User: The target is a bacterial DUF4258 domain-containing protein: MNDIVAIVKKIKNRQYEFSKHAVDQTISRDISVSEVEQAISDNAVIIEDYPNDKYGPSCLILGYTQNGRPLHIQCSYPSRWLIKIITLYQPNPELWLENRVRKSK
The starting antibody Fv is: VH: QVQLQQSDAELVKPGASVKISCKASGYNSTGHIMHWVKQKPEQGLEWIGYIFQLFDIIKYNEKFKGKATLTADKSSSTAYMQLNSLTSEDSAVYFCKMQGSRYWGQGTTLTVSS VL: DIVMTQSQKFMSTSLGNRVSVTCKASQNVDNYLAWFQQKPGQSPKTLIYSYYTRHSGVPDRFTGSGSGTDFTLTINNVQSEDLAEYFCQQYYSFPRTFGGGTKLEIK

Folding the sequences together gives this model.
């Protein structure tokens, strides 16, 4: 099964949890739980892979809310029973080209 | 879209407490992160705190610790803010705002008599 | 706390003009900047978040720009219904803080 397809399926089934950091970031960055669920939908794409992340293998997902808001969501791969949402934010266009490619600095 | 209905204006004496309600409707599996904001004429807006009902997390602006107490009732989709030991400095319009929503509650005017 | 400064308290313009409302943060707030509109006698409502992203239903004549510490809300082709007070807010860190507001008059 494609990892993004499996992640989307788990999010739709409410098979996810937030890390403590992700809870704080959701709140501070004015993101709703509904927006997370909207963004991780059939149009979501994995844009970066972090196989050696210090909290375990994870990926960065680009998705869009119903209002067209771009979100970056870092989460664990679907091998876990619950997808762990690790961090999230709206990409800063000074750091990201078209929300998907890191700009060189 | 979420609509927020706040309780009616209050006229109270110094030293009293008041509890302002904010009822949400039109929710579509949105997270229940409710922010509260104080607006005084000519002084602008101050963020009071939030309550994140899903995780039972509450955070206050340090200026409002001891003044404000945030609670919520999930079964009625209503958030509450209690203000204690009222003084004339607490006279203001108070708004609730659900995170992710464009619209705020209509505001609750609190007048503390001098 | 991060101080948000709107140096102009009042602005006056005519229908169809372009106006710019500025907001300066006391430190870098990255893209975590919102703009709110409050019409007389009404509660605030969100215009823009992430300094440039319009909320659904906001006319495209409202645009946000800037980054870091200096942000601008631009209103093109000003309409009579744009008579309001405009506030910026940072949500980079808690406590969230607002600018002092800019009242727009339309002559």
């Amino acid at each position: 099964m494609n990892d993004i397809v499996a992640i989307v399926k788990k999010i739709k089934n409410r098979q996810y949890e937030f890390s403590k950091h992700a809870v704080d970031q959701t709140i501070s960055r004015d993101i709703s739980v509904s927006e997370v669920e909207q963004a991780i939908s059939d149009n979501a794409v994995i844009i970066e892979d972090y196989p050696n992340d210090k909290y375990g293998p994870s990926c960065l997902i680009l998705g869009y809310t119903q209002n067209g808001r771009p979100l970056h969501i870092q989460c664990s791969y679907p091998s876990r029973w619950l997808i762990k949402i690790i961090t999230l934010y709206q990409p800063n266009p000074e750091l990201w080209l078209e929300n998907r490619v890191r700009k060189s600095k | 879209q979420v609509q927020l209905q706040q309780s009616d204006a209050e006229l109270v004496k110094p030293g009293a407490s008041v509890k302002i309600s904010c009822k949400a409707s039109g929710y579509n599996s949105t997270g229940h992160i409710m922010h509260w904001v104080k607006q005084k004429p000519e002084q602008g807006l101050e963020w009071i705190g939030y309550i994140f009902q899903l995780f039972d997390i509450i955070k206050y602006n340090e200026k409002f610790k001891g003044k404000a107490t945030l609670t919520a009732d999930k079964s009625s989709s209503t958030a509450y803010m209690q203000l204690n030991s009222l003084t004339s400095e607490d006279s203001a319009v108070y708004f609730c705002k659900m995170q992710g929503s464009r619209y705020w509650g209509q505001g609750t005017t609190l007048t503390v008599s001098s | 706390d991060i101080v948000m400064t709107q140096s102009q308290k009042f602005m006056s313009t005519s229908l169809g003009n372009r106006v710019s409302v500025t907001c300066k943060a006391s430190q870098n707030v990255d893209n975590y900047l919102a703009w709110f509109q409050q019409k007389p006698g009404q509660s605030p409502k969100t215009l823009i978040y992430s300094y440039y992203t319009r909320h659904s239903g906001v006319p495209d004549r409202f645009t946000g720009s800037g980054s870091g510490t200096d942000f601008t809300l631009t209103i093109n082709n000003v309409q009579s219904e744009d008579l309001a007070e405009y506030f910026c807010q940072q949500y980079y860190s808690f406590p969230r803080t607002f600018g002092g507001g800019t009242k727009l008059e339309i002559k």
Where do they meet?

Expert: The site centers on target residues 23–37. Heavy chain (HC) I33, Y50 and F52 surround target I27, while light chain (LC) R96 forms a salt bridge with target D30. LC loops also reach target Q90–P93. Numbering is sequential along each chain. Every structure and effect here comes from a computed prediction of the interface, not a measurement.

User: What happens to binding if we go with HC F55L?

Expert: Predicted binding is roughly unchanged. In CDR-H2, leucine keeps the contact with target V23 but loses F18, suggesting that the ring's extra reach matters little. The template stays.

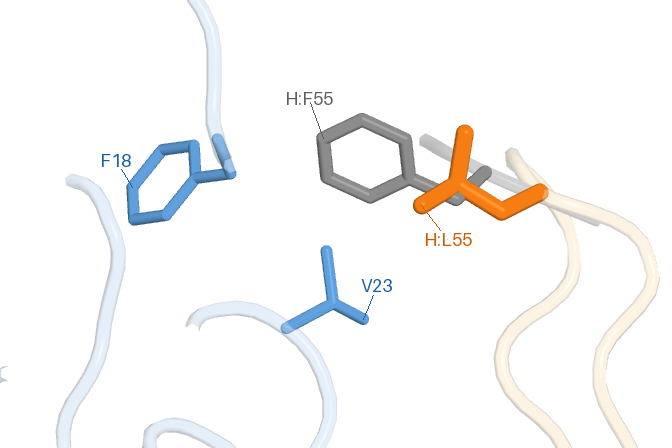
HC F55L beside target F18 and V23, with the old side chain gray, the new one orange and target residues blue. Each close-up shows one of several predicted models, with close polar atoms joined by dashes; the text counts only contacts that most of the models share.

User: How does binding shift, if at all, with LC Y52I?

Expert: It shifts downward in the prediction. This CDR-L2 tyrosine rests against target P93, and the mutant cannot be placed reliably. Aromatic rings stack well on proline, which branched isoleucine may not reproduce.

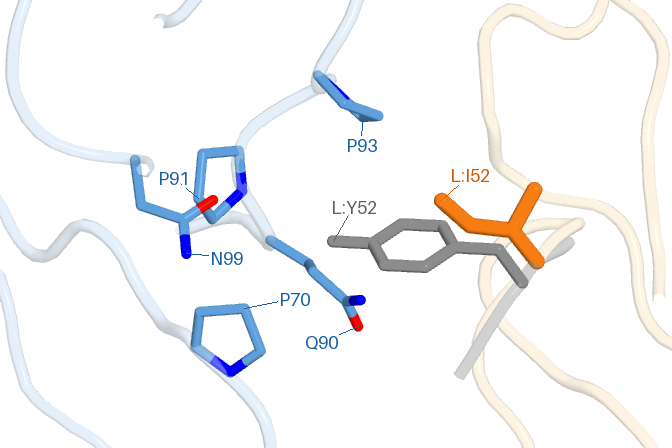
LC Y52I near target P70, Q90 and P93.

User: Suppose LC N31Q were introduced. What would happen?

Expert: Binding is expected to weaken. The CDR-L1 asparagine hydrogen-bonds to the target Q90 backbone and touches N92. Glutamine's extra carbon may misplace the amide, though the mutant's geometry is uncertain.

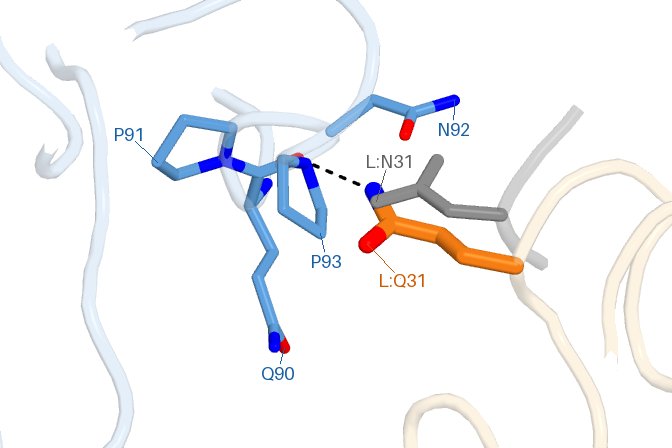
LC N31Q beside target Q90–P93.

User: Describe the change in predicted affinity from LC D30L.

Expert: It holds steady. Both side chains merely graze target N92, so this CDR-L1 charge seems dispensable. The edit is not kept.

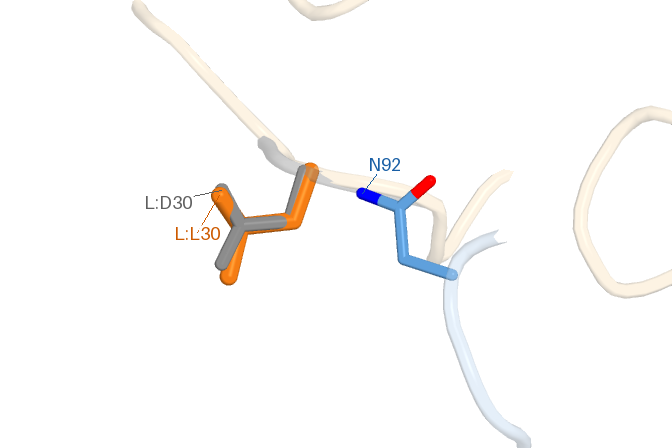
LC D30L near target N92.

User: Is the mutant with LC S56R and LC Y91S stronger or weaker than the template?

Expert: Stronger, as modelled, and it becomes the template. In CDR-L3, serine trades tyrosine's packing against target R29 and D30 for a hydrogen bond to the target S28 backbone. In CDR-L2, S56 both packs against and bonds to target N67, whereas arginine bonds through its own backbone.

LC Y49 and R54 also gain bonds to target N67, and LC Y52 to target Q90, while LC N31 leaves target N92. The chain may settle into a better polar fit, but neither edit can be credited alone.

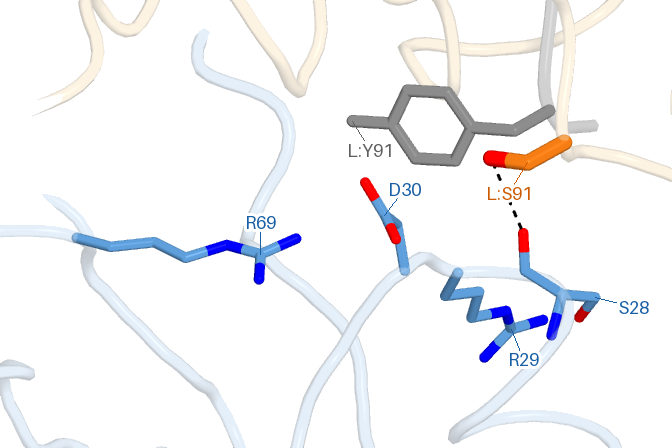
LC Y91S with target S28, R29, D30 and R69.

User: What happens if we go with LC F94Y?

Expert: Predicted binding gets weaker. This CDR-L3 phenylalanine touches target I27 and S28, but tyrosine keeps only I27, and LC R54 loses its bond to target N67. The added hydroxyl may be hard to accommodate.

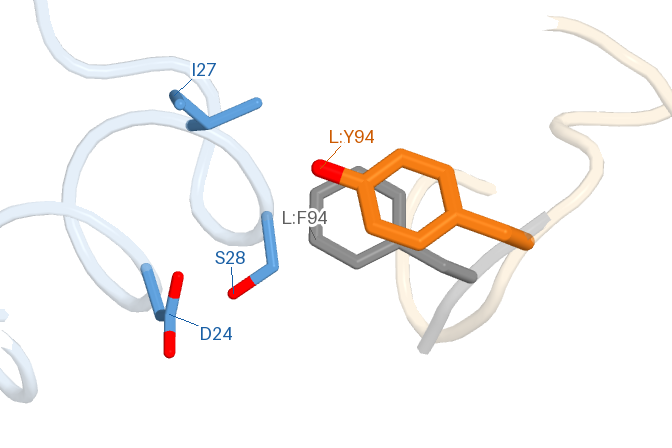
LC F94Y near target D24, I27 and S28.

User: Does binding shift with LC S91E?

Expert: It is predicted to shift downward. Serine bonds to the target S28 backbone, while the mutant has no dependable placement. A longer, acidic side chain might crowd that backbone or repel target D30.

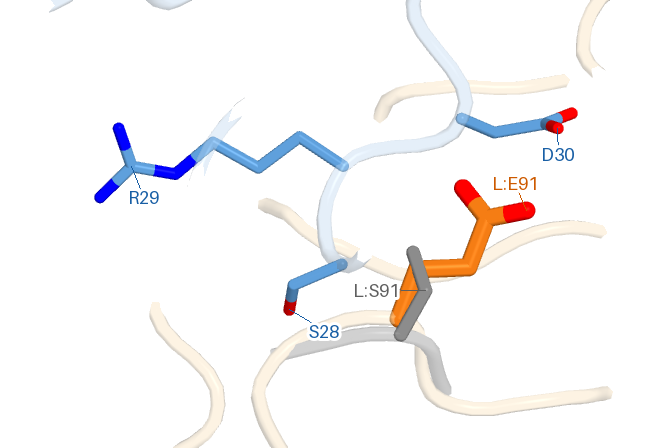
LC S91E beside target S28, R29 and D30.

User: Suppose we introduce LC Y52N. What follows?

Expert: The prediction is weaker binding. Tyrosine now bonds to target Q90 as well as covering P93, and asparagine holds no lasting contact. It is probably too short for either job.

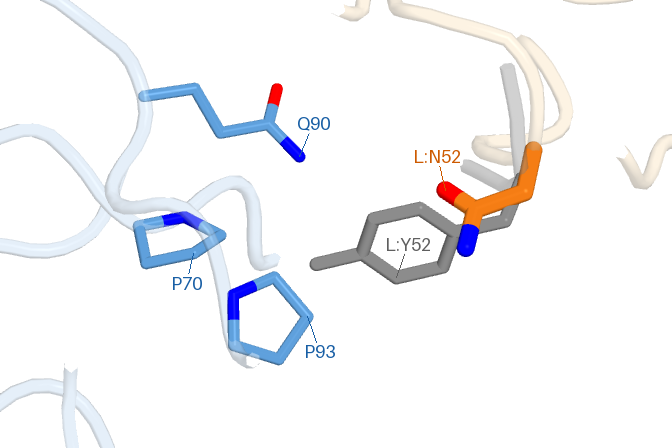
LC Y52N with target P70, Q90 and P93.

User: Describe what LC D30K does to predicted affinity.

Expert: It stays level, so the template stands. The aspartate now bonds to target N92, and lysine makes no stable contact. Tolerating even a charge reversal suggests a peripheral position.

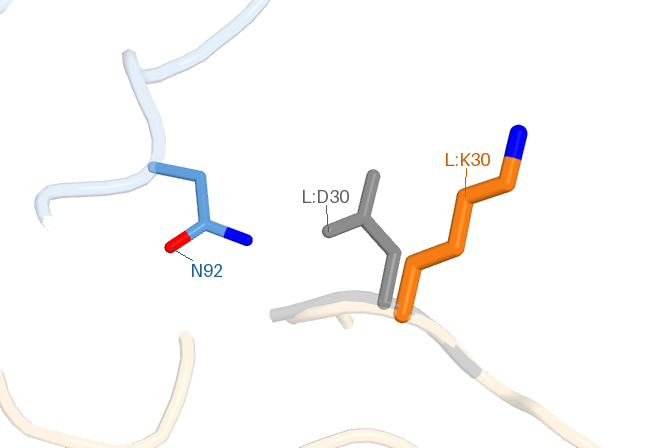
LC D30K near target N92.

User: Is LC R96Y stronger or weaker than the template?

Expert: Weaker, by prediction. This CDR-L3 arginine pairs with target D30 and bonds to the target I27 backbone. Neutral tyrosine cannot form the salt bridge, a plausible reason why no reliable arrangement emerges.

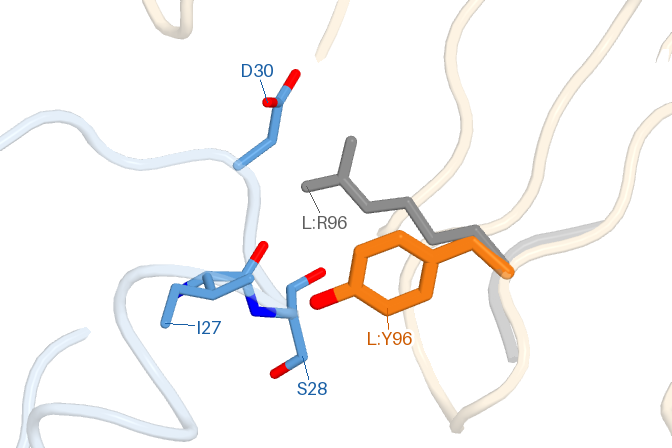
LC R96Y laid onto the template's pose, with target I27, S28 and D30.

User: What happens to binding with HC I33P?

Expert: Little changes in the prediction, and the edit is dropped. In this template, the CDR-H1 isoleucine only brushes target T26, I27 and I31, and proline brushes just I27. HC F52 loses target V23 and V33, and HC Q99 loses its bond to target I31. The contacts don't explain why that costs so little.

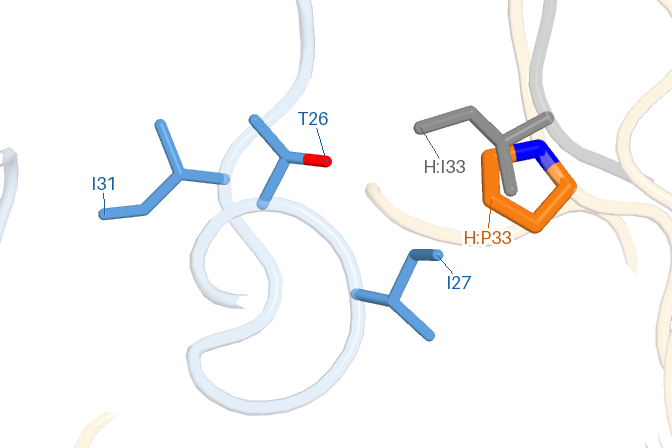
HC I33P beside target T26, I27 and I31.

User: How does binding shift, if at all, with LC Y52H?

Expert: Computed binding shifts downward. The mutant's placement is unresolved, but histidine's smaller, more polar ring may be unable to cover target P93 and reach Q90 as tyrosine does.

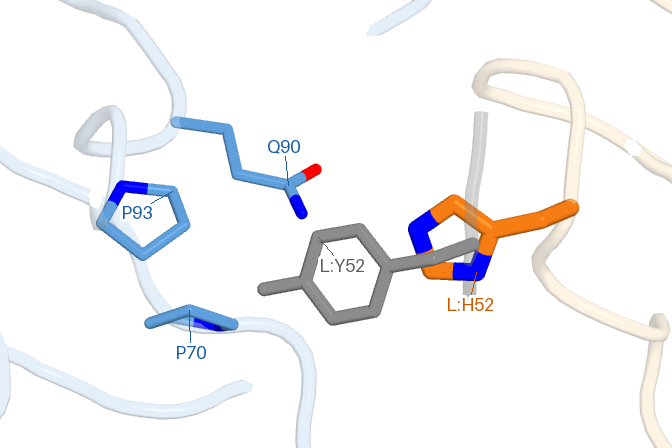
LC Y52H near target P70, Q90 and P93.

User: Suppose LC F94Q were introduced. What would binding do?

Expert: It is expected to improve, and this mutant becomes the template. Glutamine gives up the ring's packing on target I27 and S28, only skimming I27, while LC R56 gains packing against target N67. A flexible polar side chain may let the Fv seat better, though the local contacts show no clear gain.

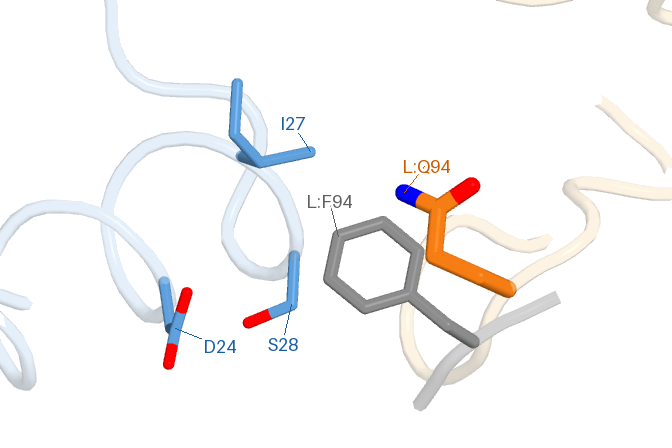
LC F94Q with target D24, I27 and S28.

User: Describe the change in predicted affinity from LC Y32R with LC S91Y.

Expert: It falls. In CDR-L1, Y32 bonds to and lies against target R29. Arginine keeps the packing and bonds to target S28 instead, but puts a positive charge beside R29. Restoring LC Y91 swaps the bond to the target S28 backbone for packing on R29 and D30. Repulsion, the loss of serine or both could be responsible.

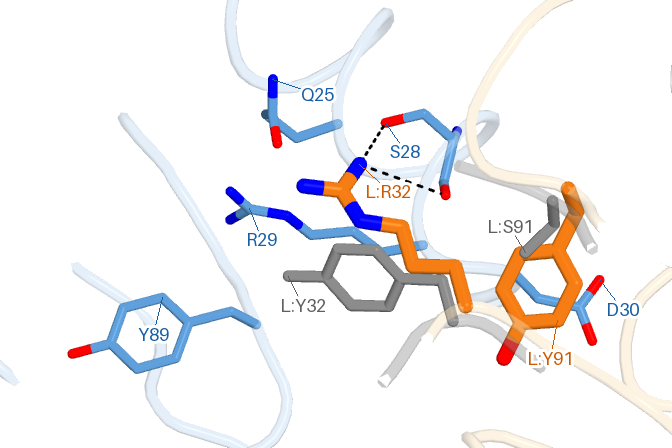
LC Y32R and LC S91Y with target S28, R29 and D30.

User: Is HC H32Y stronger or weaker than the template?

Expert: Stronger in the prediction, so it is carried forward. Histidine has no persistent contact, and tyrosine only grazes target V33. Nearby, however, HC S29 gains target V33 and S34, and HC T30 gains target R14. Meanwhile HC L54 leaves target V33, HC F55 leaves target V23, and LC T53 loses its bond to target Q90. Tyrosine may act indirectly, by repositioning CDR-H1.

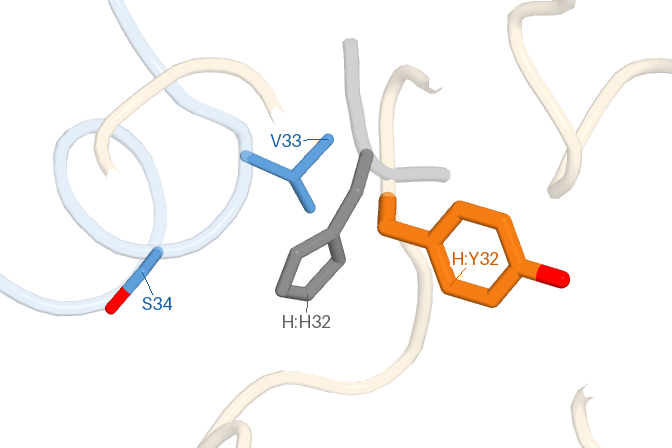
HC H32Y near target V33 and S34.

User: What happens if we go with HC I33V?

Expert: Predicted binding gets much weaker. Isoleucine now spans target I27 and V33, while valine reaches only I27. HC T30 also loses packing on target E37, LC S91 loses packing on target S28, and LC Y49 loses its bond to target E35. Since proline is tolerated in an earlier template, isoleucine's reach seems to matter once this loop sits snugly against the target.

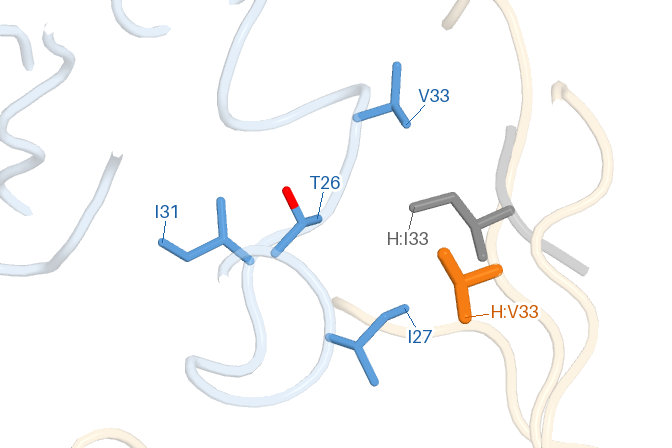
HC I33V with target T26, I27, I31 and V33.

User: Which design is best overall, and what does this target want?

Expert: The best carries HC H32Y with LC S56R, Y91S and F94Q. Its predicted binding is far better than the starting design's, with moderate confidence in the interface: VH: QVQLQQSDAELVKPGASVKISCKASGYNSTGYIMHWVKQKPEQGLEWIGYIFQLFDIIKYNEKFKGKATLTADKSSSTAYMQLNSLTSEDSAVYFCKMQGSRYWGQGTTLTVSS VL: DIVMTQSQKFMSTSLGNRVSVTCKASQNVDNYLAWFQQKPGQSPKTLIYSYYTRHRGVPDRFTGSGSGTDFTLTINNVQSEDLAEYFCQQSYSQPRTFGGGTKLEIK

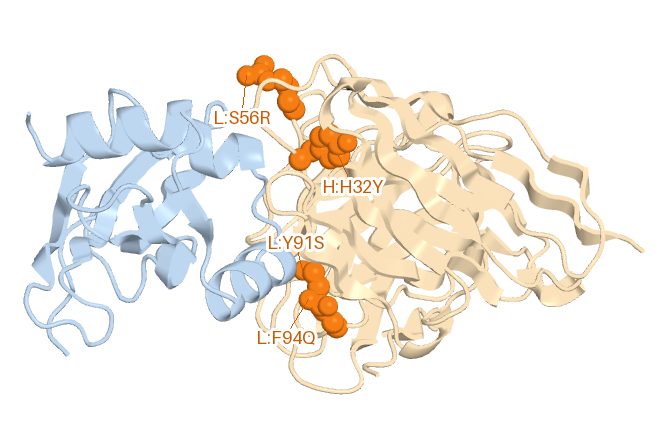
The final complex, with the target pale blue, the binder pale orange and the changed side chains as orange spheres.

The predictions favor hydrophobic cover for target F18, I27 and V33 from HC I33, Y50 and F52, with tyrosine alongside at HC 32. They also favor a positive LC R96 facing target D30, and hydrogen bonds to the target backbone from HC Q99 and a small LC S91. Tyrosine fares best among the residues tried at LC 52, and asparagine at LC 31, although neither is a main contact in the final complex. At LC 94, glutamine outperforms both aromatic residues, while LC 30 is tolerant.

They disfavor shortening HC I33 to valine in the final interface, replacing LC R96 with tyrosine, placing glutamate at LC 91 and, less certainly, putting a positive charge beside target R29.